The target is the UPF0102 protein E8A74_23605 from Polyangiaceae, possibly a single domain of it: MKRAATRTPVTRPPRPPPASPEVSPSADVRVISPRDARHRAGARAEDAAADHFVRAGCTILGRNVRVGRAEIDLLVRDGVVIVVVEVRTRGPRSYQRALDSIDARKRARLRAAGQRLWTAKFARDERIERMRFDAVAVAFTPEGEPLVEHIKAAF

The starting design is a 67-residue minibinder: MVREWKRLLYKFSKVIGGKIAFKIQEAIADAIDEARANGDTKNLDALGMRTLKEKLREAGYSDLADQ

The predicted pose of the binder on its target:
């Protein structure tokens, strides 16, 4: 009688590669400093959010996309929809929901960035019908597993 | 397979400007979302065109809406 001879594959999909800044020459390809743990925590949250969209069948168009004064955490294509995604990390004691963590000035900047991208690129793209603005909050279990809250059309 | 309202909105964006065109795109998307939520998916192209023309008139571009 044959027992399962093959190892169970790791159930998590591979992480997507870290994003390179592609939209602005002033947005450096950064060598991540070991002394900036806050940057590493944000990068882990972005990776988890990107994985979430990929698992849902979306395409990641860019990460940390600079548009004027705004920086879009993720730019995603979901079929005929271009999605501007704000990613937030929740602390272990935070009551913040994905929507509650984005103040009005940040929302306005992201919507203005979306309008600029639409005008410059997606308005003429025959594959694209609309834009959407989503919020994603990521928390981590003590074991380091991501917990993702995704609110479509959050703002 | 390009929706005609999308093609016209892009053409008109050269006259009405990107800000107005983006607001009109949002209005069309909202109308289509509402129709889909109600299960009313057979006339989305016509809904998009109707919404485009309505919003052009509201913005003061009745000449474009009447084309």
């Amino acid at each position: 009688m044959k027992r399962a001879a093959t190892r169970t594959p790791v159930t998590r999909p591979p992480r997507p590669p870290p994003a390179s800044p592609e939209v602005s020459p002033s947005a450096d390809v950064r060598v991540i400093s070991p002394r900036d743990a806050r940057h590493r925590a944000g990068a882990r949250a972005e990776d988890a959010a990107a994985d979430h969209f990929v698992r849902a069948g979306c395409t990641i168009l860019g990460r940390n996309v600079r548009v004027g004064r705004a920086e879009i955490d993720l730019l995603v294509r979901d079929g005929v929809v271009i999605v501007v995604v704000e990613v937030r990390t929740r602390g272990p004691r935070s009551y913040q929901r994905a929507l509650d963590s984005i103040d009005a000035r940040k929302r306005a900047r992201l919507r203005a960035a979306g309008q600029r991208l639409w005008t410059a690129k997606f308005a003429r793209d025959e594959r694209i019908e609309r834009m959407r603005f989503d919020a994603v909050a990521v928390a981590f279990t003590p074991e380091g597993e991501p917990l993702v809250e995704h609110i479509k059309a959050a703002f | 397979m390009v929706r005609e309202w999308k093609r016209l909105l892009y053409k008109f964006s050269k006259v009405i400007g990107g800000k107005i065109a983006f607001k009109i795109q949002e209005a069309i998307a909202d109308a289509i979302d509402e129709a889909r939520a109600n299960g009313d998916t057979k006339n989305l192209d016509a809904l998009g065109m109707r919404t485009l023309k309505e919003k052009l008139r509201e913005a003061g571009y009745s000449d474009l809406a009447d084309q």

The site on the target spans a helix (Arg111 to Phe122), a loop (Ala123 to Glu129) and a strand (Arg130 to Phe133), which the binder faces mainly with its first two helices. Throughout, residues numbered above 100 are the target's and the rest are the binder's. All structures and outcomes here are computed predictions, and none has been tested experimentally. Each trial makes one substitution in the parent, the best design so far.

The first trial, Y10K, replaces a tyrosine on the binder's first helix that rests against target Ala123 and Arg124. The calculation strongly disfavors it. The variant has no reliable placement on the target, perhaps because lysine gives up the ring's broad surface and brings a positive charge near Arg124.

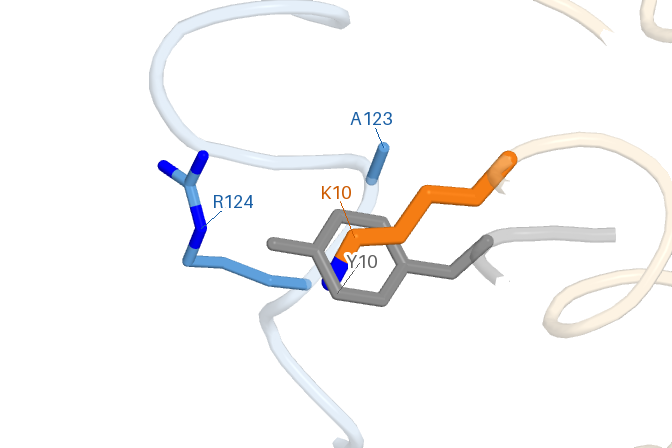
Y10K is shown with the old side chain in gray, the new one in orange, and target Ala123 and Arg124 in blue. Here and below, any dashes link polar atoms that lie close in one sampled model; some don't hold up in repeat predictions, and the text doesn't count them.

F22N changes the second helix, where Phe22 sits among target Gly114, Gln115, Trp118, Met131 and Phe133. This variant is far inferior by the score. Its docking is uncertain, and a small polar amide probably cannot fill such a largely hydrophobic pocket.

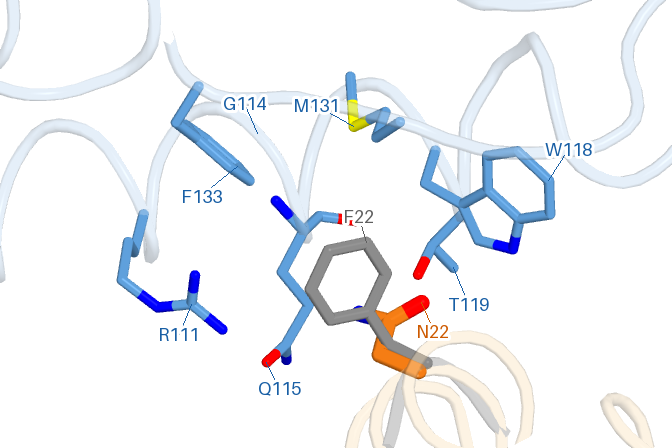
F22N is laid onto the parent's pose, near target Trp118, Met131 and Phe133.

F22Q puts glutamine, one carbon longer than asparagine, in the same pocket. It underperforms badly in silico. Again no dependable complex emerges, which suggests that extra reach does little while the side chain remains polar.

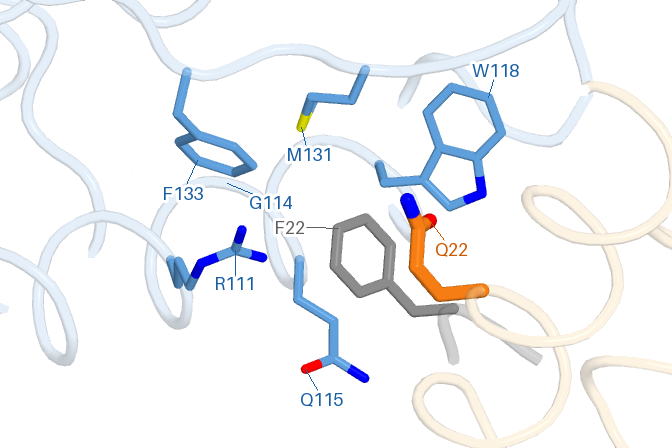
F22Q is shown with target Gln115, Trp118, Met131 and Phe133.

G18M adds a side chain where the binder's glycine only grazes target Gln115 and Thr119. The score puts it far below the parent. The binding arrangement is unresolved; there may be no room for methionine so close to the target helix, or the binder may need glycine's backbone freedom.

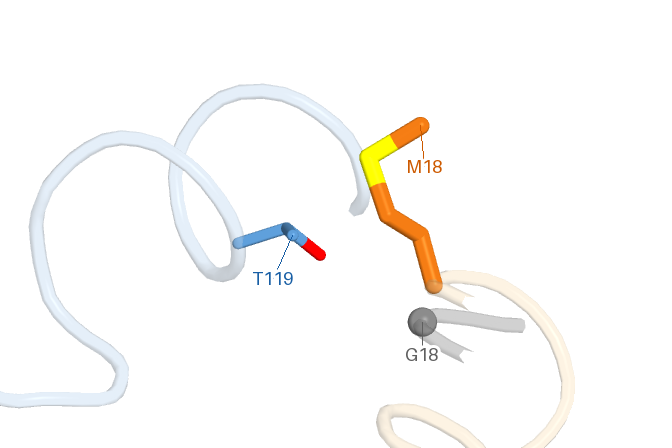
G18M is shown beside target Thr119.

K6M alters a first-helix lysine that lies against target Trp118 and Ala123 and hydrogen-bonds to the backbone of Phe122, Ala123, Asp125 and Ile128. It is heavily disfavored by the calculation. The variant cannot be placed with confidence. Methionine resembles lysine's hydrocarbon stem but cannot donate hydrogen bonds to backbone carbonyls, a likely cause.

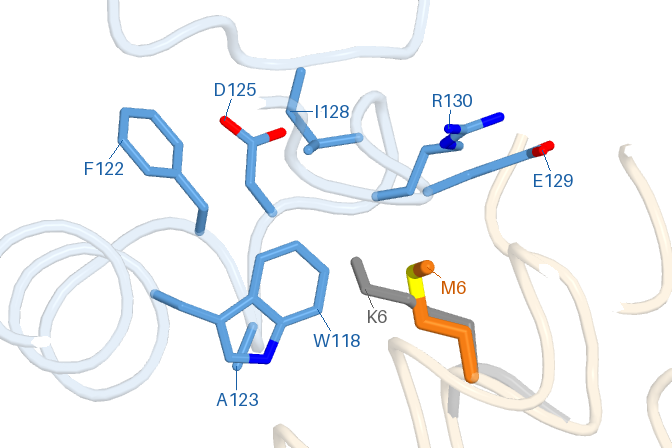
K6M is overlaid on the parent's pose, with target Trp118, Phe122, Ala123, Asp125 and Ile128.

K6I offers that same target loop a branched hydrophobic residue. It too falls far short in silico. No trustworthy pose results, consistent with the loop needing a polar tip that isoleucine lacks.

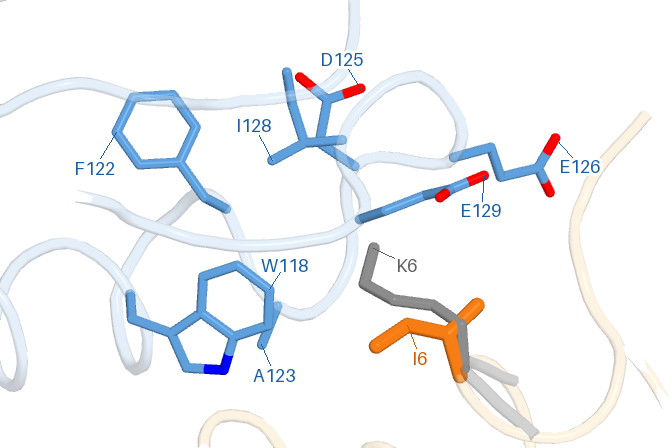
K6I is laid onto the parent's pose, beside target Phe122, Ala123, Asp125 and Ile128.

F22M returns to the binder ring held by target Trp118, Met131 and Phe133. The result is inferior by the score, though less severely than with either amide. The pose remains uncertain, but the ordering suggests that hydrophobicity helps here and that the ring's size and flat shape add something more.

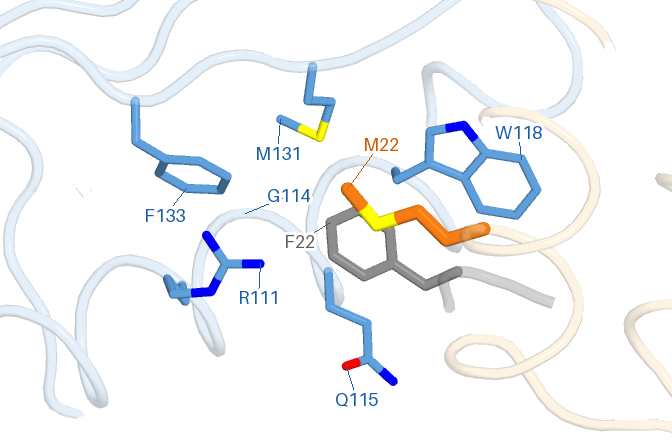
F22M is shown among target Gln115, Trp118, Met131 and Phe133.

Q25D replaces a binder glutamine that contacts target Trp118 and Arg130 and hydrogen-bonds to the Met131 backbone. The calculation disfavors it by a wide margin. Its contacts cannot be read reliably. Aspartate is shorter and has no side-chain donor, so it may cover Trp118 poorly and suit the nearby backbone less well.

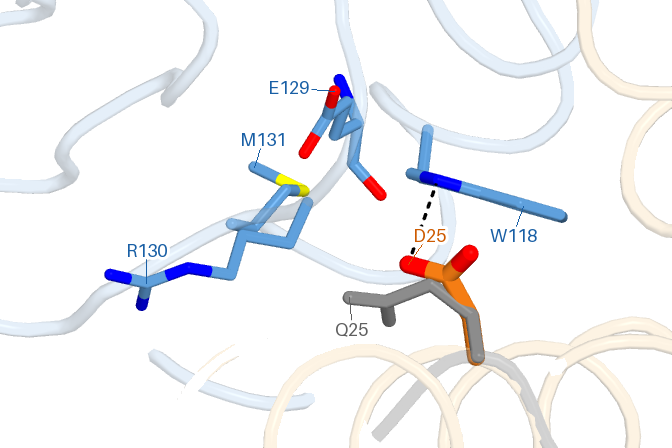
Q25D is shown with target Trp118, Arg130 and Met131.

V2L lengthens a residue in the binder's N-terminal loop that touches target Glu126. It greatly outperforms the parent in silico and is carried forward. Leu2 itself has no consistent target contact. Elsewhere, binder Asp30 gains a salt bridge with Arg130 and binder Arg36 gains one with Glu129, while Arg3 stops packing against Glu129. The benefit may come indirectly from a shift in how the binder sits, since leucine's own contacts do not explain it.

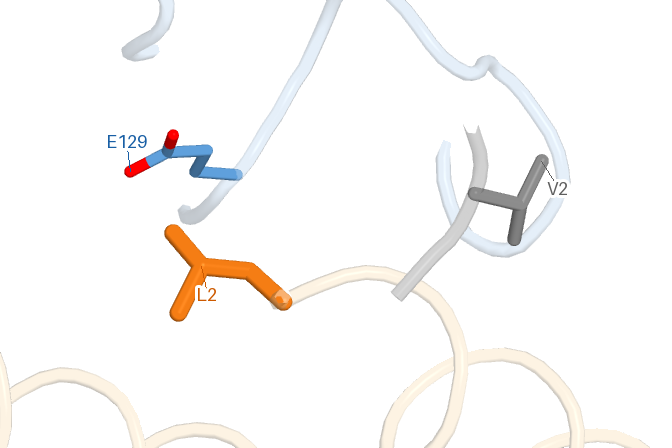
V2L is shown with the old binder laid onto the new pose, alongside target Glu129.

A29E, made in this new parent, puts an acid where the binder's alanine meets target Arg130. It proves far inferior by the score. No well-defined complex is predicted. Although pairing with arginine looks attractive, binder Asp30 and Asp33 already do so and target Glu129 is close, so another negative charge may be repelled.

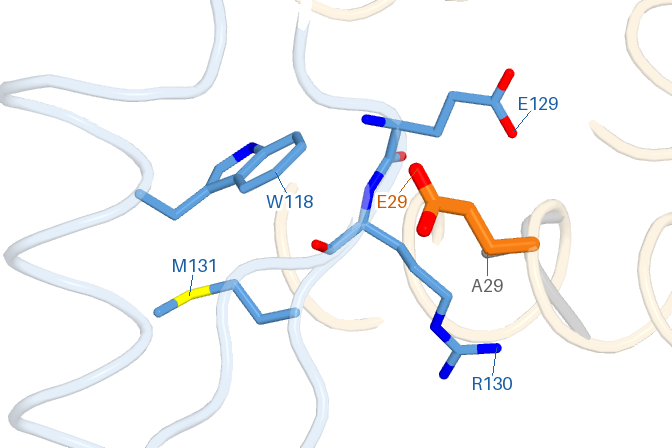
A29E is laid onto the parent's pose, near target Glu129 and Arg130.

K19E reverses the charge of a binder lysine that, in this parent, just brushes target Gln115. The calculation is essentially indifferent, and the parent is kept. Glutamate makes the same marginal contact, suggesting that charge matters little at this edge of the interface.

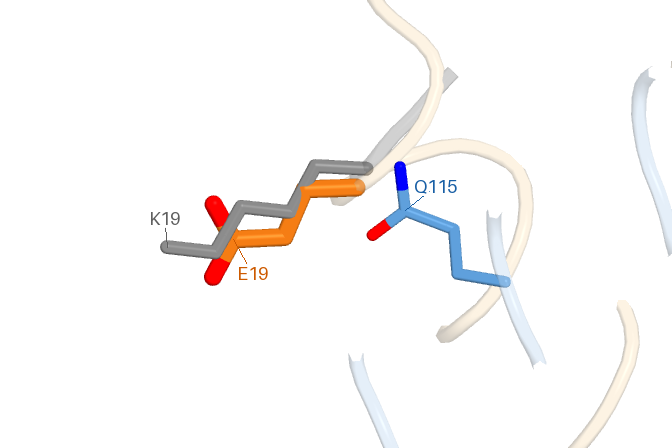
K19E is shown beside target Gln115.

A29M swaps the alanine next to target Arg130 for a long, uncharged side chain. It performs about level with the parent in silico and is not retained. Met29 touches both Glu129 and Arg130, but binder Asp33 comes near the like-charged Glu129, and Lys6 loses its hydrogen bond to Phe122. These changes may cancel. The tolerance of methionine also points to charge, more than size, as the trouble with A29E.

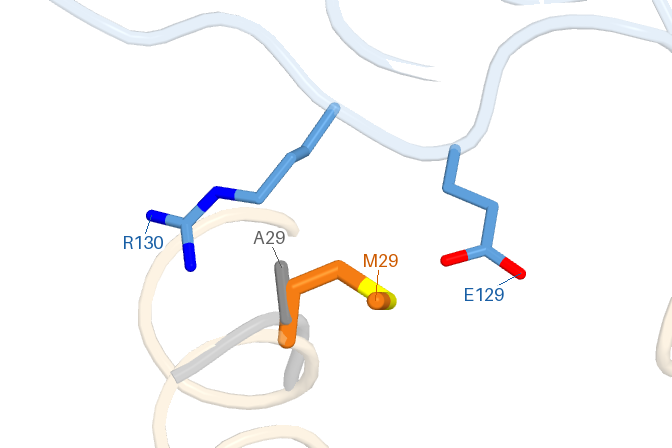
A29M is shown with target Glu129 and Arg130.

K6Y replaces the binder lysine that still lies on target Trp118 and Ala123 and now bonds to the backbone of Phe122, Asp125 and Ile128. It is sharply disfavored by the calculation. The binder finds no convincing position, probably because a rigid ring with one hydroxyl cannot serve several carbonyls at once.

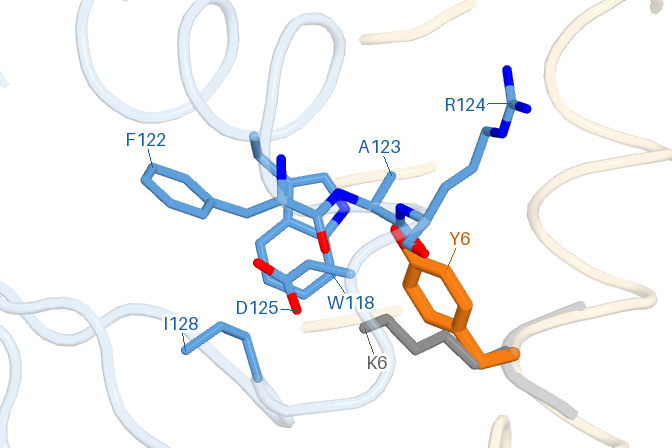
K6Y is overlaid on the parent's pose, with target Trp118, Phe122, Asp125 and Ile128.

Q25L makes binder position 25, which here contacts target Trp118 and Arg130, nonpolar. The variant underperforms greatly in silico. Leu25 keeps the Trp118 contact but loses Arg130, and the salt bridge from Asp30 to Arg130 also disappears. Together with Q25D, this suggests that the position needs both glutamine's reach and its neutral polar end.

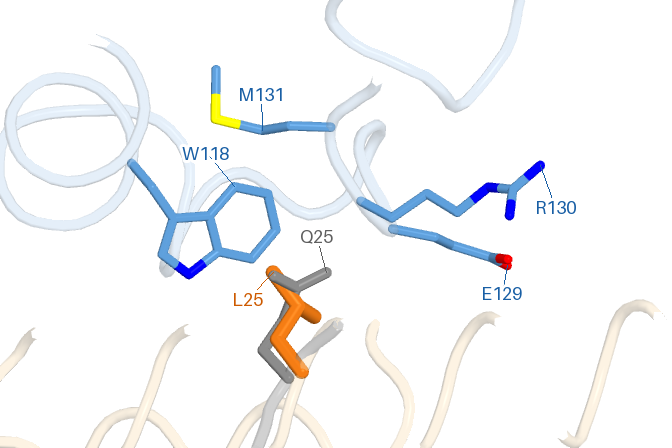
Q25L is shown with target Trp118, Glu129, Arg130 and Met131.

E26W exchanges the binder glutamate that forms a salt bridge with target Arg111 for tryptophan. By the score it is far inferior. Its placement is unreliable; the missing charge pair and the bulk of the indole could both contribute.

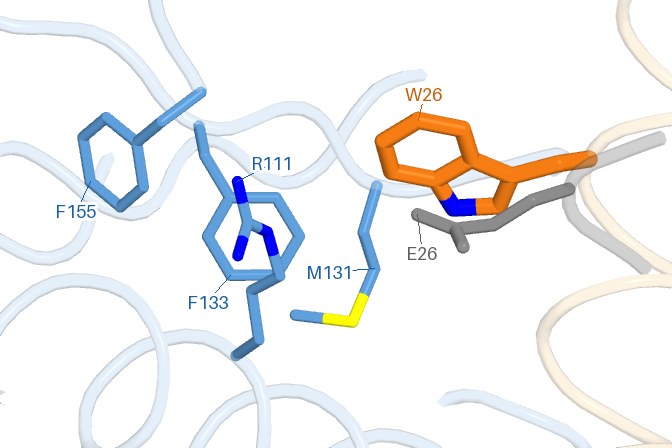
E26W is shown near target Arg111, Met131, Phe133 and Phe155.

K6R changes the positively charged group that the binder presents to the backbone of target Phe122, Asp125 and Ile128. The calculation favors it, and it becomes the parent. Arg6 keeps those hydrogen bonds and the Trp118 contact, and trades packing against Ala123 for a bond to its backbone. Binder Leu2 now touches Arg124, and Gln25 bonds to the Glu129 backbone. Arginine's broad guanidinium group probably serves the loop's carbonyls better than lysine does, in a way that methionine, isoleucine and tyrosine cannot.

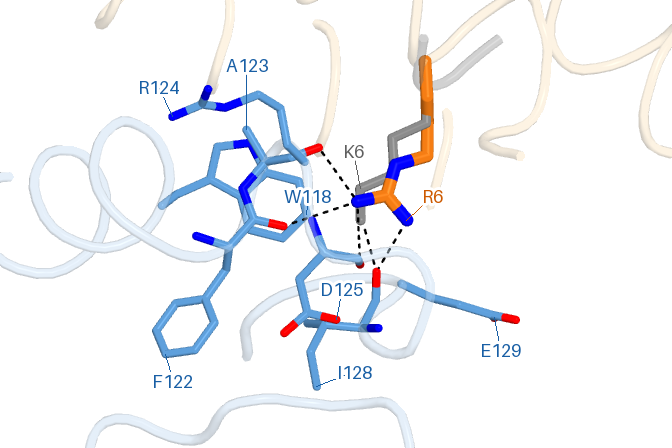
K6R is shown with target Trp118, Phe122, Ala123, Asp125 and Ile128.

E26Q keeps the shape of the binder glutamate paired with target Arg111 but removes its charge. It underperforms the parent in silico. Gln26 loses the salt bridge and instead rests on Met131 and bonds to its backbone, while binder Asp33 ends up near the like-charged Glu129. Both substitutions here are consistent with the Arg111 pairing being valuable, with tryptophan's bulk perhaps adding a further cost.

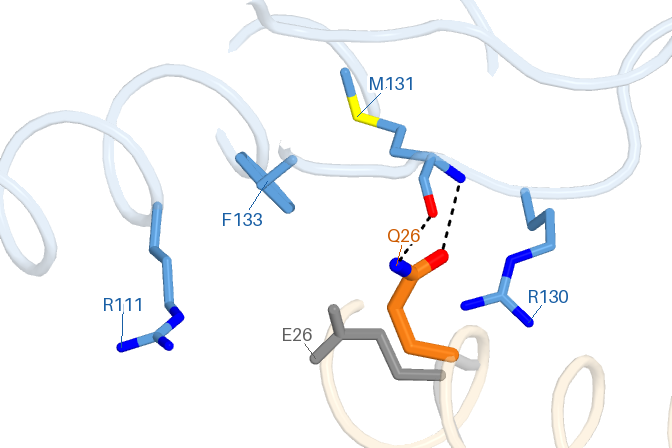
E26Q is shown with target Arg111, Arg130, Met131 and Phe133.

The best design overall carries V2L and K6R, is far superior to the start by the score, and has a confidently predicted interface: MLREWRRLLYKFSKVIGGKIAFKIQEAIADAIDEARANGDTKNLDALGMRTLKEKLREAGYSDLADQ

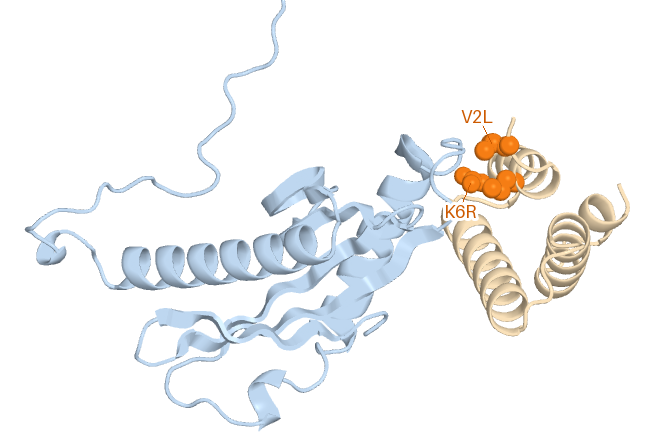
The final complex is shown with the target in pale blue, the binder in pale orange, and the side chains changed by V2L and K6R as orange spheres.

For this target, the predictions favor a long, positively charged hydrogen-bond donor at binder position 6, arginine ahead of lysine, directed at the target backbone from Phe122 to Ile128. They favor phenylalanine at 22 against Trp118, Met131 and Phe133, tyrosine at 10 against Ala123 and Arg124, and glutamine at 25 beside Trp118. Around this center, the preferred design pairs charges: binder Glu26 with Arg111, Asp30 and Asp33 with Arg130, and Arg36 with Glu129. Leucine is preferred to valine at 2, possibly for indirect reasons, while position 19 tolerates a charge reversal and 29 accepts methionine.

The predictions argue against uncharged residues at 6, lysine at 10, bulk at 18, and giving up the ring at 22, especially for a polar group. They also disfavor aspartate or leucine at 25, removing the negative charge at 26, and adding one at 29.